Student: The target is a cytochrome c domain-containing protein, and the binder is a 73-residue minibinder.

Target sequence: MQLPAEAVAATVLIEVVRISALPTRRGVPYPGPVVAHWAGSEADAALVLIESLPGSEQHRCGFSPGWSIRAYGDSLDLALFEAAFCFTCHEVRMQGPAVPPALATQFFDPGALSAQTLLSLFRKAAP

Starting binder: MSIEELLEELLRRLELFLAAGAATKEEVRQILLEFLRSLNGRRVSPEDPEAQEFRSAVIAIYSRFQRKAERSQ

Structure prediction before any mutation:
Amino acid sequence: MQLPAEAVAATVLIEVVRISALPTRRGVPYPGPVVAHWAGSEADAALVLIESLPGSEQHRCGFSPGWSIRAYGDSLDLALFEAAFCFTCHEVRMQGPAVPPALATQFFDPGALSAQTLLSLFRKAAP
Amino acid sequence: MSIEELLEELLRRLELFLAAGAATKEEVRQILLEFLRSLNGRRVSPEDPEAQEFRSAVIAIYSRFQRKAERSQ
């Protein structure tokens, strides 16, 4: 999977959101409680893990994301990007000022070790 | 090859890379990314302890890199 490289390099903090609903409009953060914060080596590990996700073919699915990450640089006022993960749809939707349109929707192989590892991270954050 | 054996090999590569010159955060990230991608054929279930072991291993590698970067500051 591809992430916005400059935003990844600038990330110092990740908020993990347990998504409660879809946002009311495009560009609005996914609603839900922040259930974890990843910083330092945890943030770096999470981002490399996400980027390692093997791509898969696009398919039809009702996007129903369970978790998102919000990545922050030096300013906590605005996330560099948010990535919402649907493990049922094997789909990631990204939004934010650092996200080019070509990266906004991507599909991944949910059976891969990296995908199941990421899911275990999310489940640990929100048991 | 076990996850522990793969980690030993990865750590060996990172130590040699760091010894050869100053490693940037981006260079370490690319090495880890290539390693993780080499494991993409490995299939696990969501409850598999292998996924937990793998997560812990990736964090441990980044922690070792972070400590070396702090010493060069």
């Amino acid at each position: 999977m591809q992430l916005p490289a400059e935003a990844v390099a600038a990330t110092v903090l990740i908020e993990v959101v347990r998504i409660s609903a879809l946002p009311t409009r495009r560009g609005v953060p996914y609603p839900g409680p922040v259930v974890a914060h990843w910083a330092g080596s945890e943030a770096d590990a999470a981002l490399v893990l996400i980027e390692s996700l093997p791509g898969s073919e696009q398919h039809r699915c009702g996007f129903s994301p369970g978790w998102s990450i919000r990545a922050y640089g030096d300013s906590l006022d605005l996330a560099l990007f948010e990535a919402a993960f649907c493990f049922t749809c094997h789909e990631v939707r990204m939004q934010g000022p650092a996200v080019p349109p070509a990266l906004a929707t991507q599909f991944f192989d949910p059976g891969a070790l990296s995908a199941q590892t990421l899911l275990s991270l999310f489940r640990k954050a929100a048991p | 090859m076990s996850i522990e054996e793969l980690l030993e090999e990865l750590l060996r590569r990172l130590e040699l890379f760091l010894a050869a010159g100053a490693a940037t955060k981006e260079e370490v990230r690319q090495i880890l990314l290539e390693f993780l991608r080499s494991l993409n054929g490995r299939r696990v279930s969501p409850e598999d302890p292998e996924a937990q072991e793998f997560r812990s291993a990736v964090i441990a590698i980044y922690s070792r890199f972070q400590r070396k970067a702090e010493r060069s500051q």

Where do they meet?

Tutor: The site spans two helical stretches of the target, Ser41 to Ser52 and Leu113 to Lys124, plus nearby loop residues such as Pro54 and Asp109. The binder faces it with helices 2 and 3 and the loop between them. All structures and binding changes here are computed, not measured in the lab.

Student: How does N40L/I59L/Y62F change affinity for the target?

Tutor: It probably lowers it sharply. In the starting binder, Asn40 hydrogen-bonds to the backbone of target Ser52, Ile59 only grazes the site, and Tyr62 rests on target Ser41, Asp44 and Ala45. The mutant cannot be placed reliably. Leucine's side chain cannot make Asn40's bond, but that is only one possible cause.

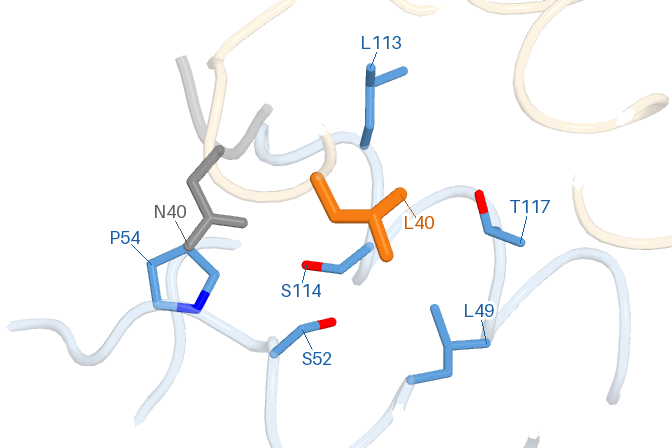
N40L is shown with the old side chain gray, the new one orange, and target residues including Ser52 and Pro54 blue. These views use one predicted model apiece and draw its polar contacts as dashes; some don't hold up in repeat predictions, and the text doesn't count them.

Student: Is R43G/S45D/V58A neutral as far as binding goes?

Tutor: No, it's predicted to be very detrimental, with no dependable binding geometry. Glycine removes the side chain that pairs binder Arg43 with target Asp109. Binder Ser45 and Val58 start with only glancing contacts, though their changes may matter too.

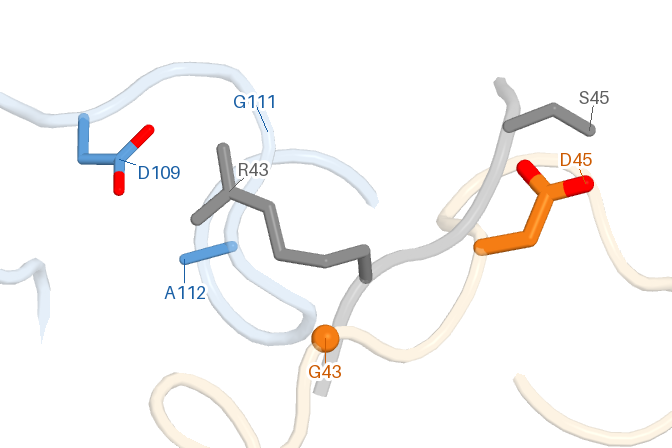
R43G and S45D are overlaid on the earlier pose near target Asp109, Gly111 and Ala112.

Student: Does R29N leave binding unchanged?

Tutor: No, predicted binding goes down. Arg29, on binder helix 2, lies against target Val48 and forms a salt bridge with target Glu51. The mutant's placement is uncertain, but a short, neutral asparagine presumably cannot do both jobs.

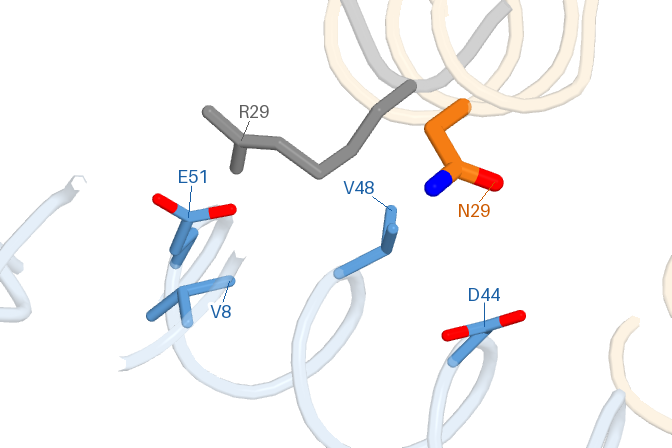
R29N appears with target Asp44, Val48 and Glu51.

Student: What does K25E/L33K/F54H do to affinity?

Tutor: It probably lowers it greatly. Originally, binder Lys25 pairs with target Asp44, binder Leu33 covers target Val48, and binder Phe54 meets target Leu113 and Thr117. No trustworthy complex emerges for the mutant. Charge repulsion and lost hydrophobic packing could both contribute.

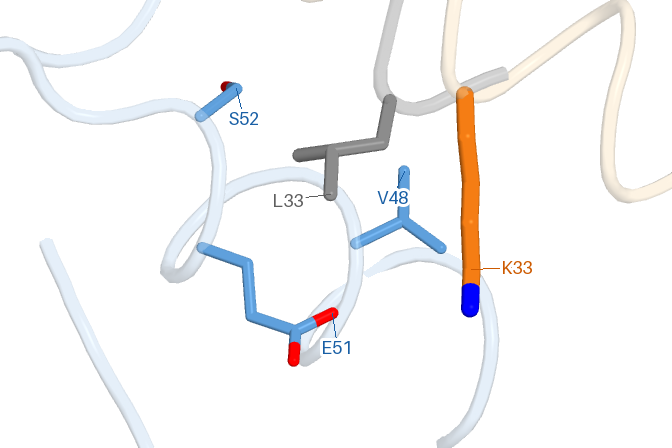
L33K appears with target Val48, Glu51 and Ser52.

Student: Is R37V a neutral change?

Tutor: No, it's predicted to be highly detrimental. Arg37, on binder helix 2, leans on target Ser52, and valine's contacts are unresolved. That modest contact hardly explains the loss; valine's β-branched shape may suit the helix poorly.

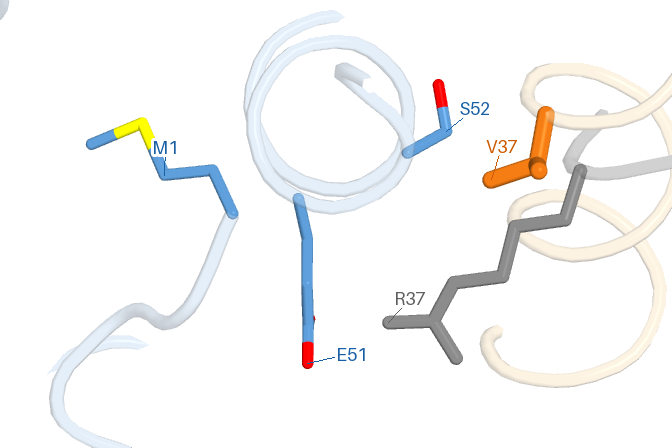
R37V is overlaid on the earlier pose near target Met1, Glu51 and Ser52.

Student: Does R37W/R42A/Y62F leave binding as it is?

Tutor: No, modelled binding falls steeply, and the new arrangement is unclear. Besides altering binder Arg37 and Tyr62, this replaces binder Arg42, which packs against target Leu113 and shares a backbone hydrogen bond with it. Losing Arg37 is a plausible cause, given R37V.

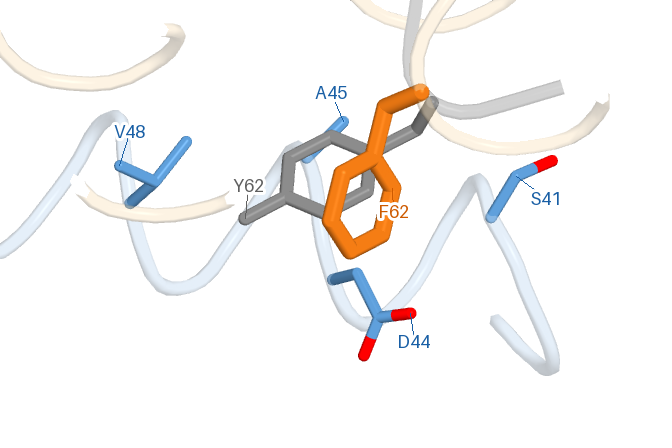
Y62F is overlaid on the earlier pose near target Ser41, Asp44 and Ala45.

Student: How does V58A alone affect affinity?

Tutor: It probably lowers it. Val58, on binder helix 3, just brushes target Ala45, and the mutant has no reliable placement. The contacts don't explain this result.

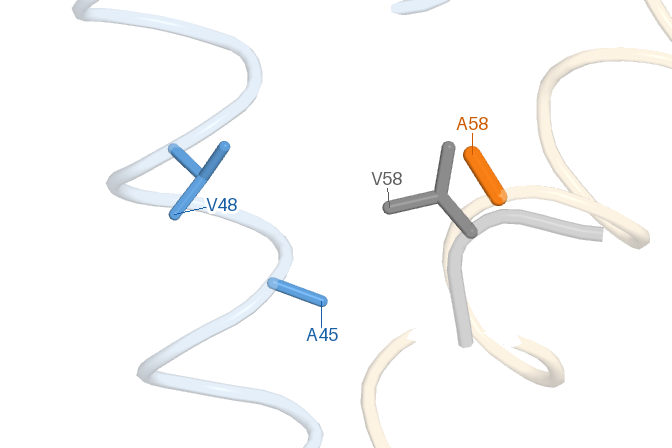
V58A appears with target Ala45 and Val48.

Student: Is S45Q neutral for binding?

Tutor: Yes, it's predicted to be about neutral. Serine and glutamine at this binder loop position both only graze target Gln116. Binder Leu36 gains contact with target Leu49, but the starting binder remains the best design so far.

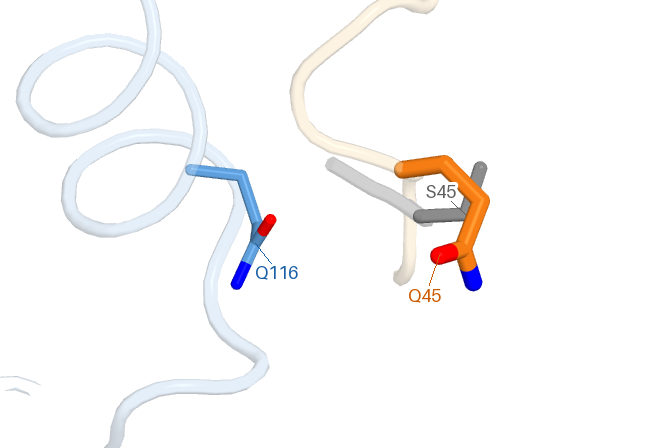
S45Q appears with target Gln116.

Student: Does R43G/V44P/S45D leave binding unchanged?

Tutor: No, predicted binding drops a long way. The binder loop gives up Arg43, the partner of target Asp109, and Val44, which sits against target Leu113 and Gln116. The new contacts are uncertain, and glycine and proline might also reshape the loop.

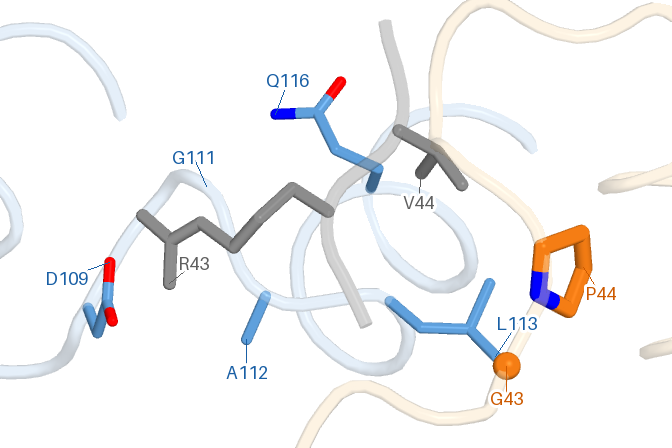
R43G and V44P are overlaid on the earlier pose near target Asp109, Leu113 and Gln116.

Student: How does Y62F alone change affinity?

Tutor: It probably raises it, making this the best design so far. Binder Phe62 keeps tyrosine's packing, adds target Val48 and forms a backbone hydrogen bond to target Ser41. Binder Arg55 also no longer sits near the like-charged target Lys124. Dropping the hydroxyl may settle the ring against this partly nonpolar patch, a benefit apparently outweighed in the earlier combinations.

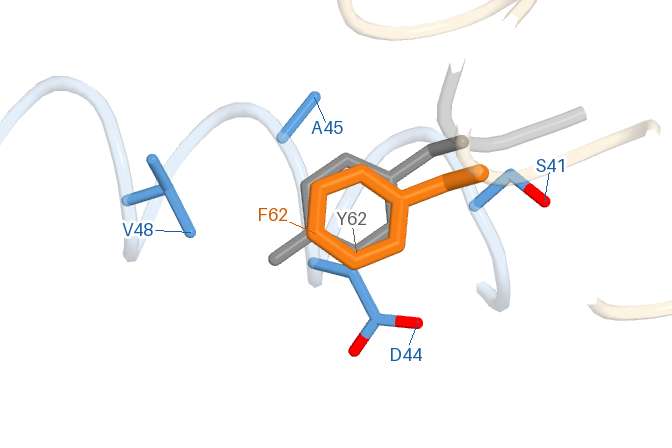
Y62F appears with target Ser41, Asp44, Ala45 and Val48.

Student: With Y62F carried forward, is R43G/V44P/S45D neutral?

Tutor: No, it's again predicted to be very detrimental, with no convincing complex. Phe62 on binder helix 3 seemingly cannot compensate for disturbing the loop's hold on target Asp109, Leu113 and Gln116.

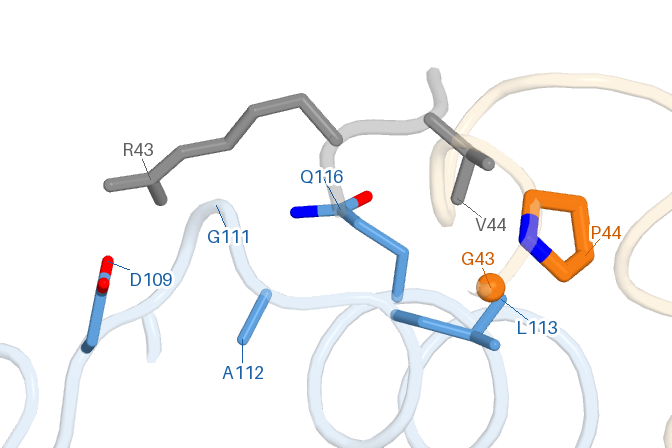
R43G and V44P are overlaid on the earlier pose beside target Asp109, Leu113 and Gln116.

Student: Does L39Y/P46L/F54N leave binding unchanged?

Tutor: No, computed binding goes far down. Beforehand, binder Leu39 and Phe54 both touch target Leu113, while binder Pro46 meets target Gln116 and Leu119. The mutant's geometry is unsettled, but trading phenylalanine for a small polar residue could weaken that hydrophobic cluster.

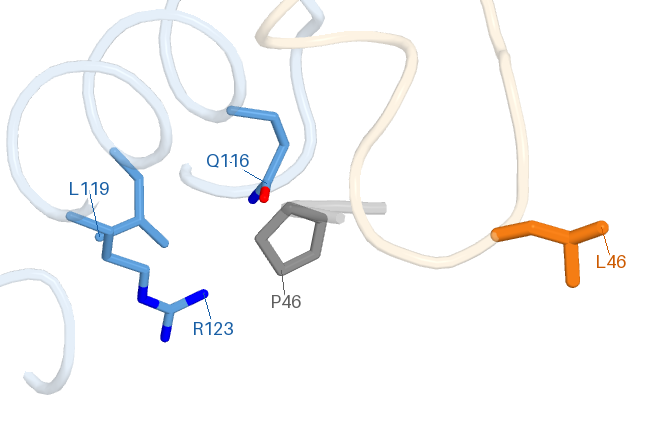
P46L is overlaid on the earlier pose near target Gln116, Leu119 and Arg123.

Student: How does P46H/R55M/S63M change affinity?

Tutor: It probably raises it greatly, and all three changes join the best design so far. Binder Met55 lies on target Leu113 and Thr117, whereas arginine touches target Leu121. Binder Met63 swaps serine's hydrogen bonds to target Ser41 for packing against Ser41 and Glu42, and binder Arg67 now bonds to that serine. Binder His46 only skims target Gln116, and some other contacts with target Leu113 disappear. The flexible, nonpolar methionines may fit better, but no change can be credited alone.

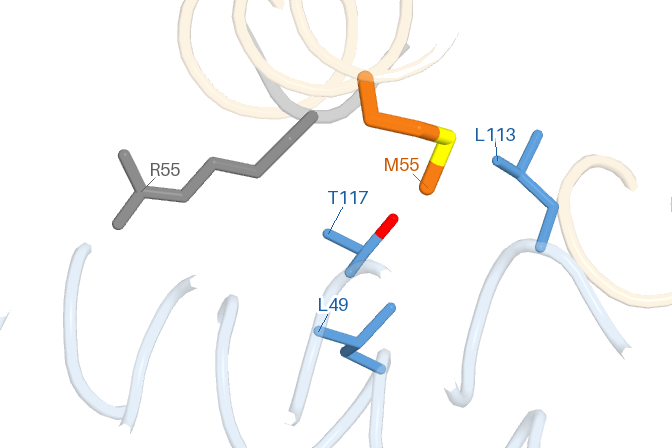
R55M appears with target Leu49, Leu113 and Thr117, with the old binder overlaid on the new pose.

Student: Is Q66R a neutral change?

Tutor: No, it's predicted to be detrimental. Binder Gln66 hardly meets the target, while arginine reaches target Gly40 and forms a salt bridge with target Asp44. Amid other shifts, binder Arg67 loses target Ser41 and binder Leu32 loses target Val48, which may outweigh the gains.

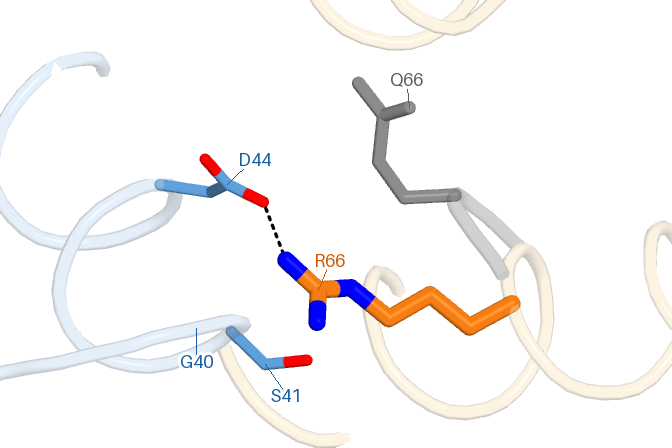
Q66R appears with target Gly40, Ser41 and Asp44, with the old binder overlaid on the new pose.

Student: Does V44P/V58A/Q66R leave binding where it is?

Tutor: No, predicted binding goes down sharply. Binder Pro44 retains valine's partners, binder Ala58 makes no steady contact, and binder Arg66 again pairs with target Asp44. However, binder Phe54 leaves target Leu113. V58A and Q66R are each unfavorable alone, so their costs may add.

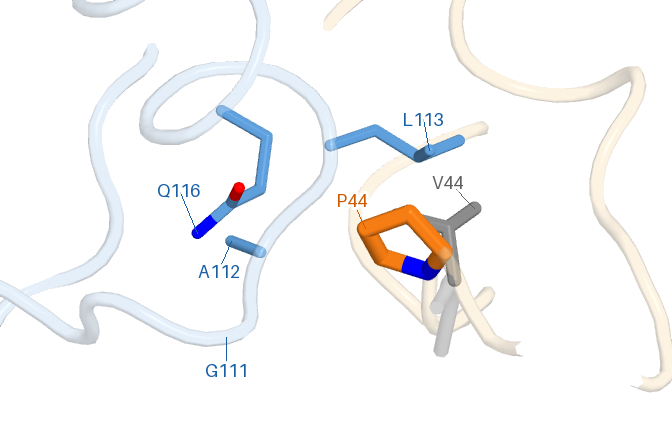
V44P appears with target Leu113 and Gln116.

Student: What does A22K do to affinity?

Tutor: It probably leaves it about the same, and the change isn't kept. Neither residue at this binder loop position steadily touches the target, which may explain the tolerance.

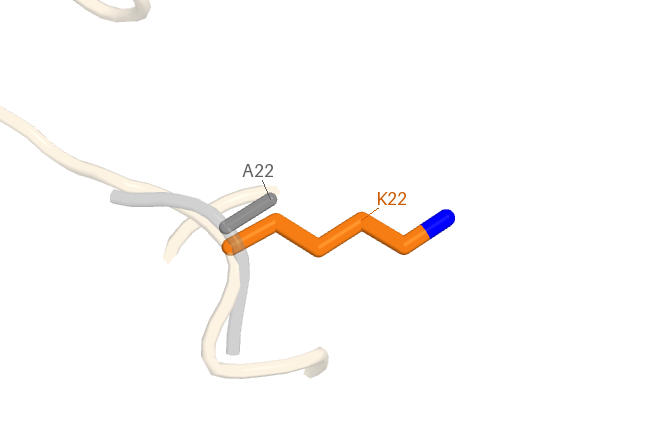
A22K appears with no target residue close enough to draw.

Student: Is M63Q neutral for binding?

Tutor: No, it's expected to be detrimental. Binder Met63 rests on target Ser41 and Glu42, whereas glutamine scarcely reaches that serine. Binder Leu32 and Leu33 also lose target Val48. The two side chains are similar in length, so methionine's nonpolar character may be what counts.

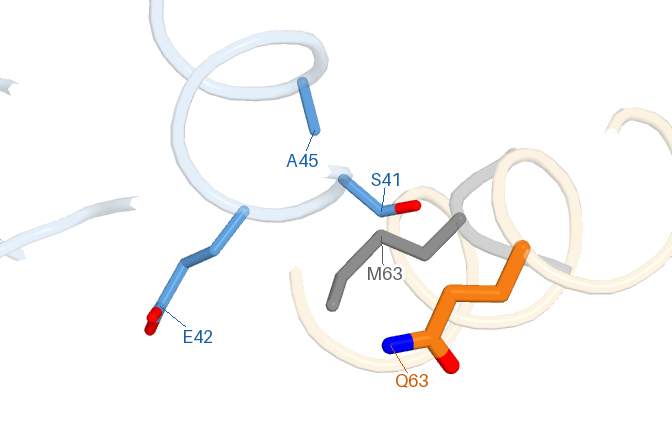
M63Q appears with target Ser41, Glu42 and Ala45.

Student: Does R67D leave binding unchanged?

Tutor: Yes, predicted binding is roughly unchanged, so binder Arg67 stays. Aspartate also hydrogen-bonds to target Ser41, suggesting that charge matters little here. Binder His46 gains a hydrogen bond to target Arg123 without evident benefit.

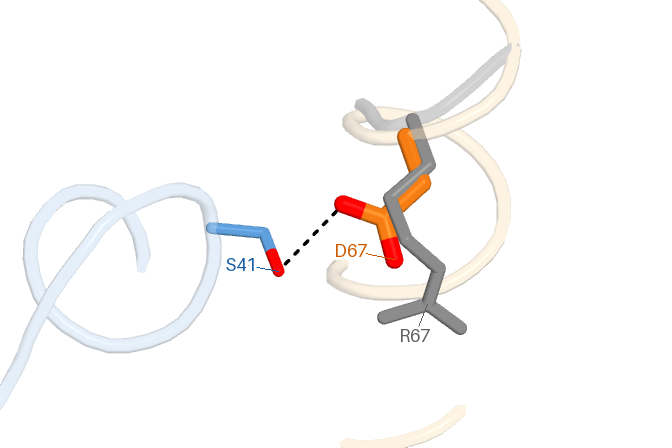
R67D appears with target Ser41.

Student: Which design is best overall?

Tutor: The one carrying P46H/R55M/Y62F/S63M, which has a confidently modelled interface and is predicted to bind far better than the start.

Its sequence: MSIEELLEELLRRLELFLAAGAATKEEVRQILLEFLRSLNGRRVSHEDPEAQEFMSAVIAIFMRFQRKAERSQ

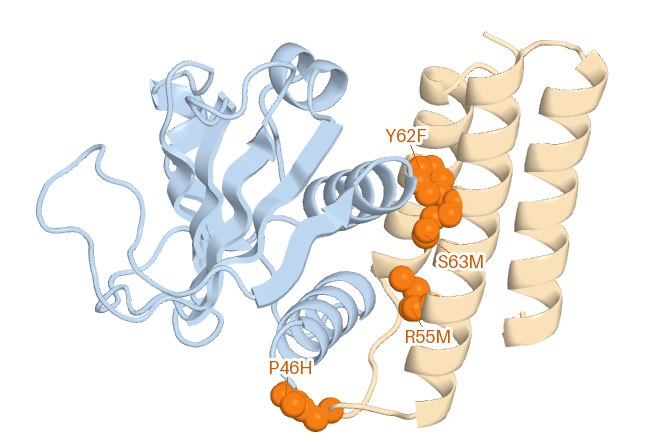
The final complex shows the target pale blue, the binder pale orange, and the changed side chains as orange spheres.

Student: What does this target want from a binder?

Tutor: The predictions favor nonpolar packing bordered by polar partners. Binder Leu32, Leu33 and Leu36 cover target Val48, and binder Val44, Phe54 and Met55 gather around target Leu113. Near target Ser41 to Ala45, phenylalanine is preferred to tyrosine at binder position 62, and methionine to glutamine at 63.

Around these, binder Lys25, Arg29, Arg43 and Glu47 pair with target Asp44, Glu51, Asp109 and Arg123 respectively, and binder Asn40 bonds to the backbone of target Ser52. Of those polar residues, only Arg29 is tested alone.

In the binder, the predictions favor keeping Arg29, Arg37 and Val58, and avoiding arginine at 66, combinations that put glycine or proline at 43 and 44, and combinations that make 33 or 54 polar. Positions 22, 45 and 67 appear to tolerate the changes tried.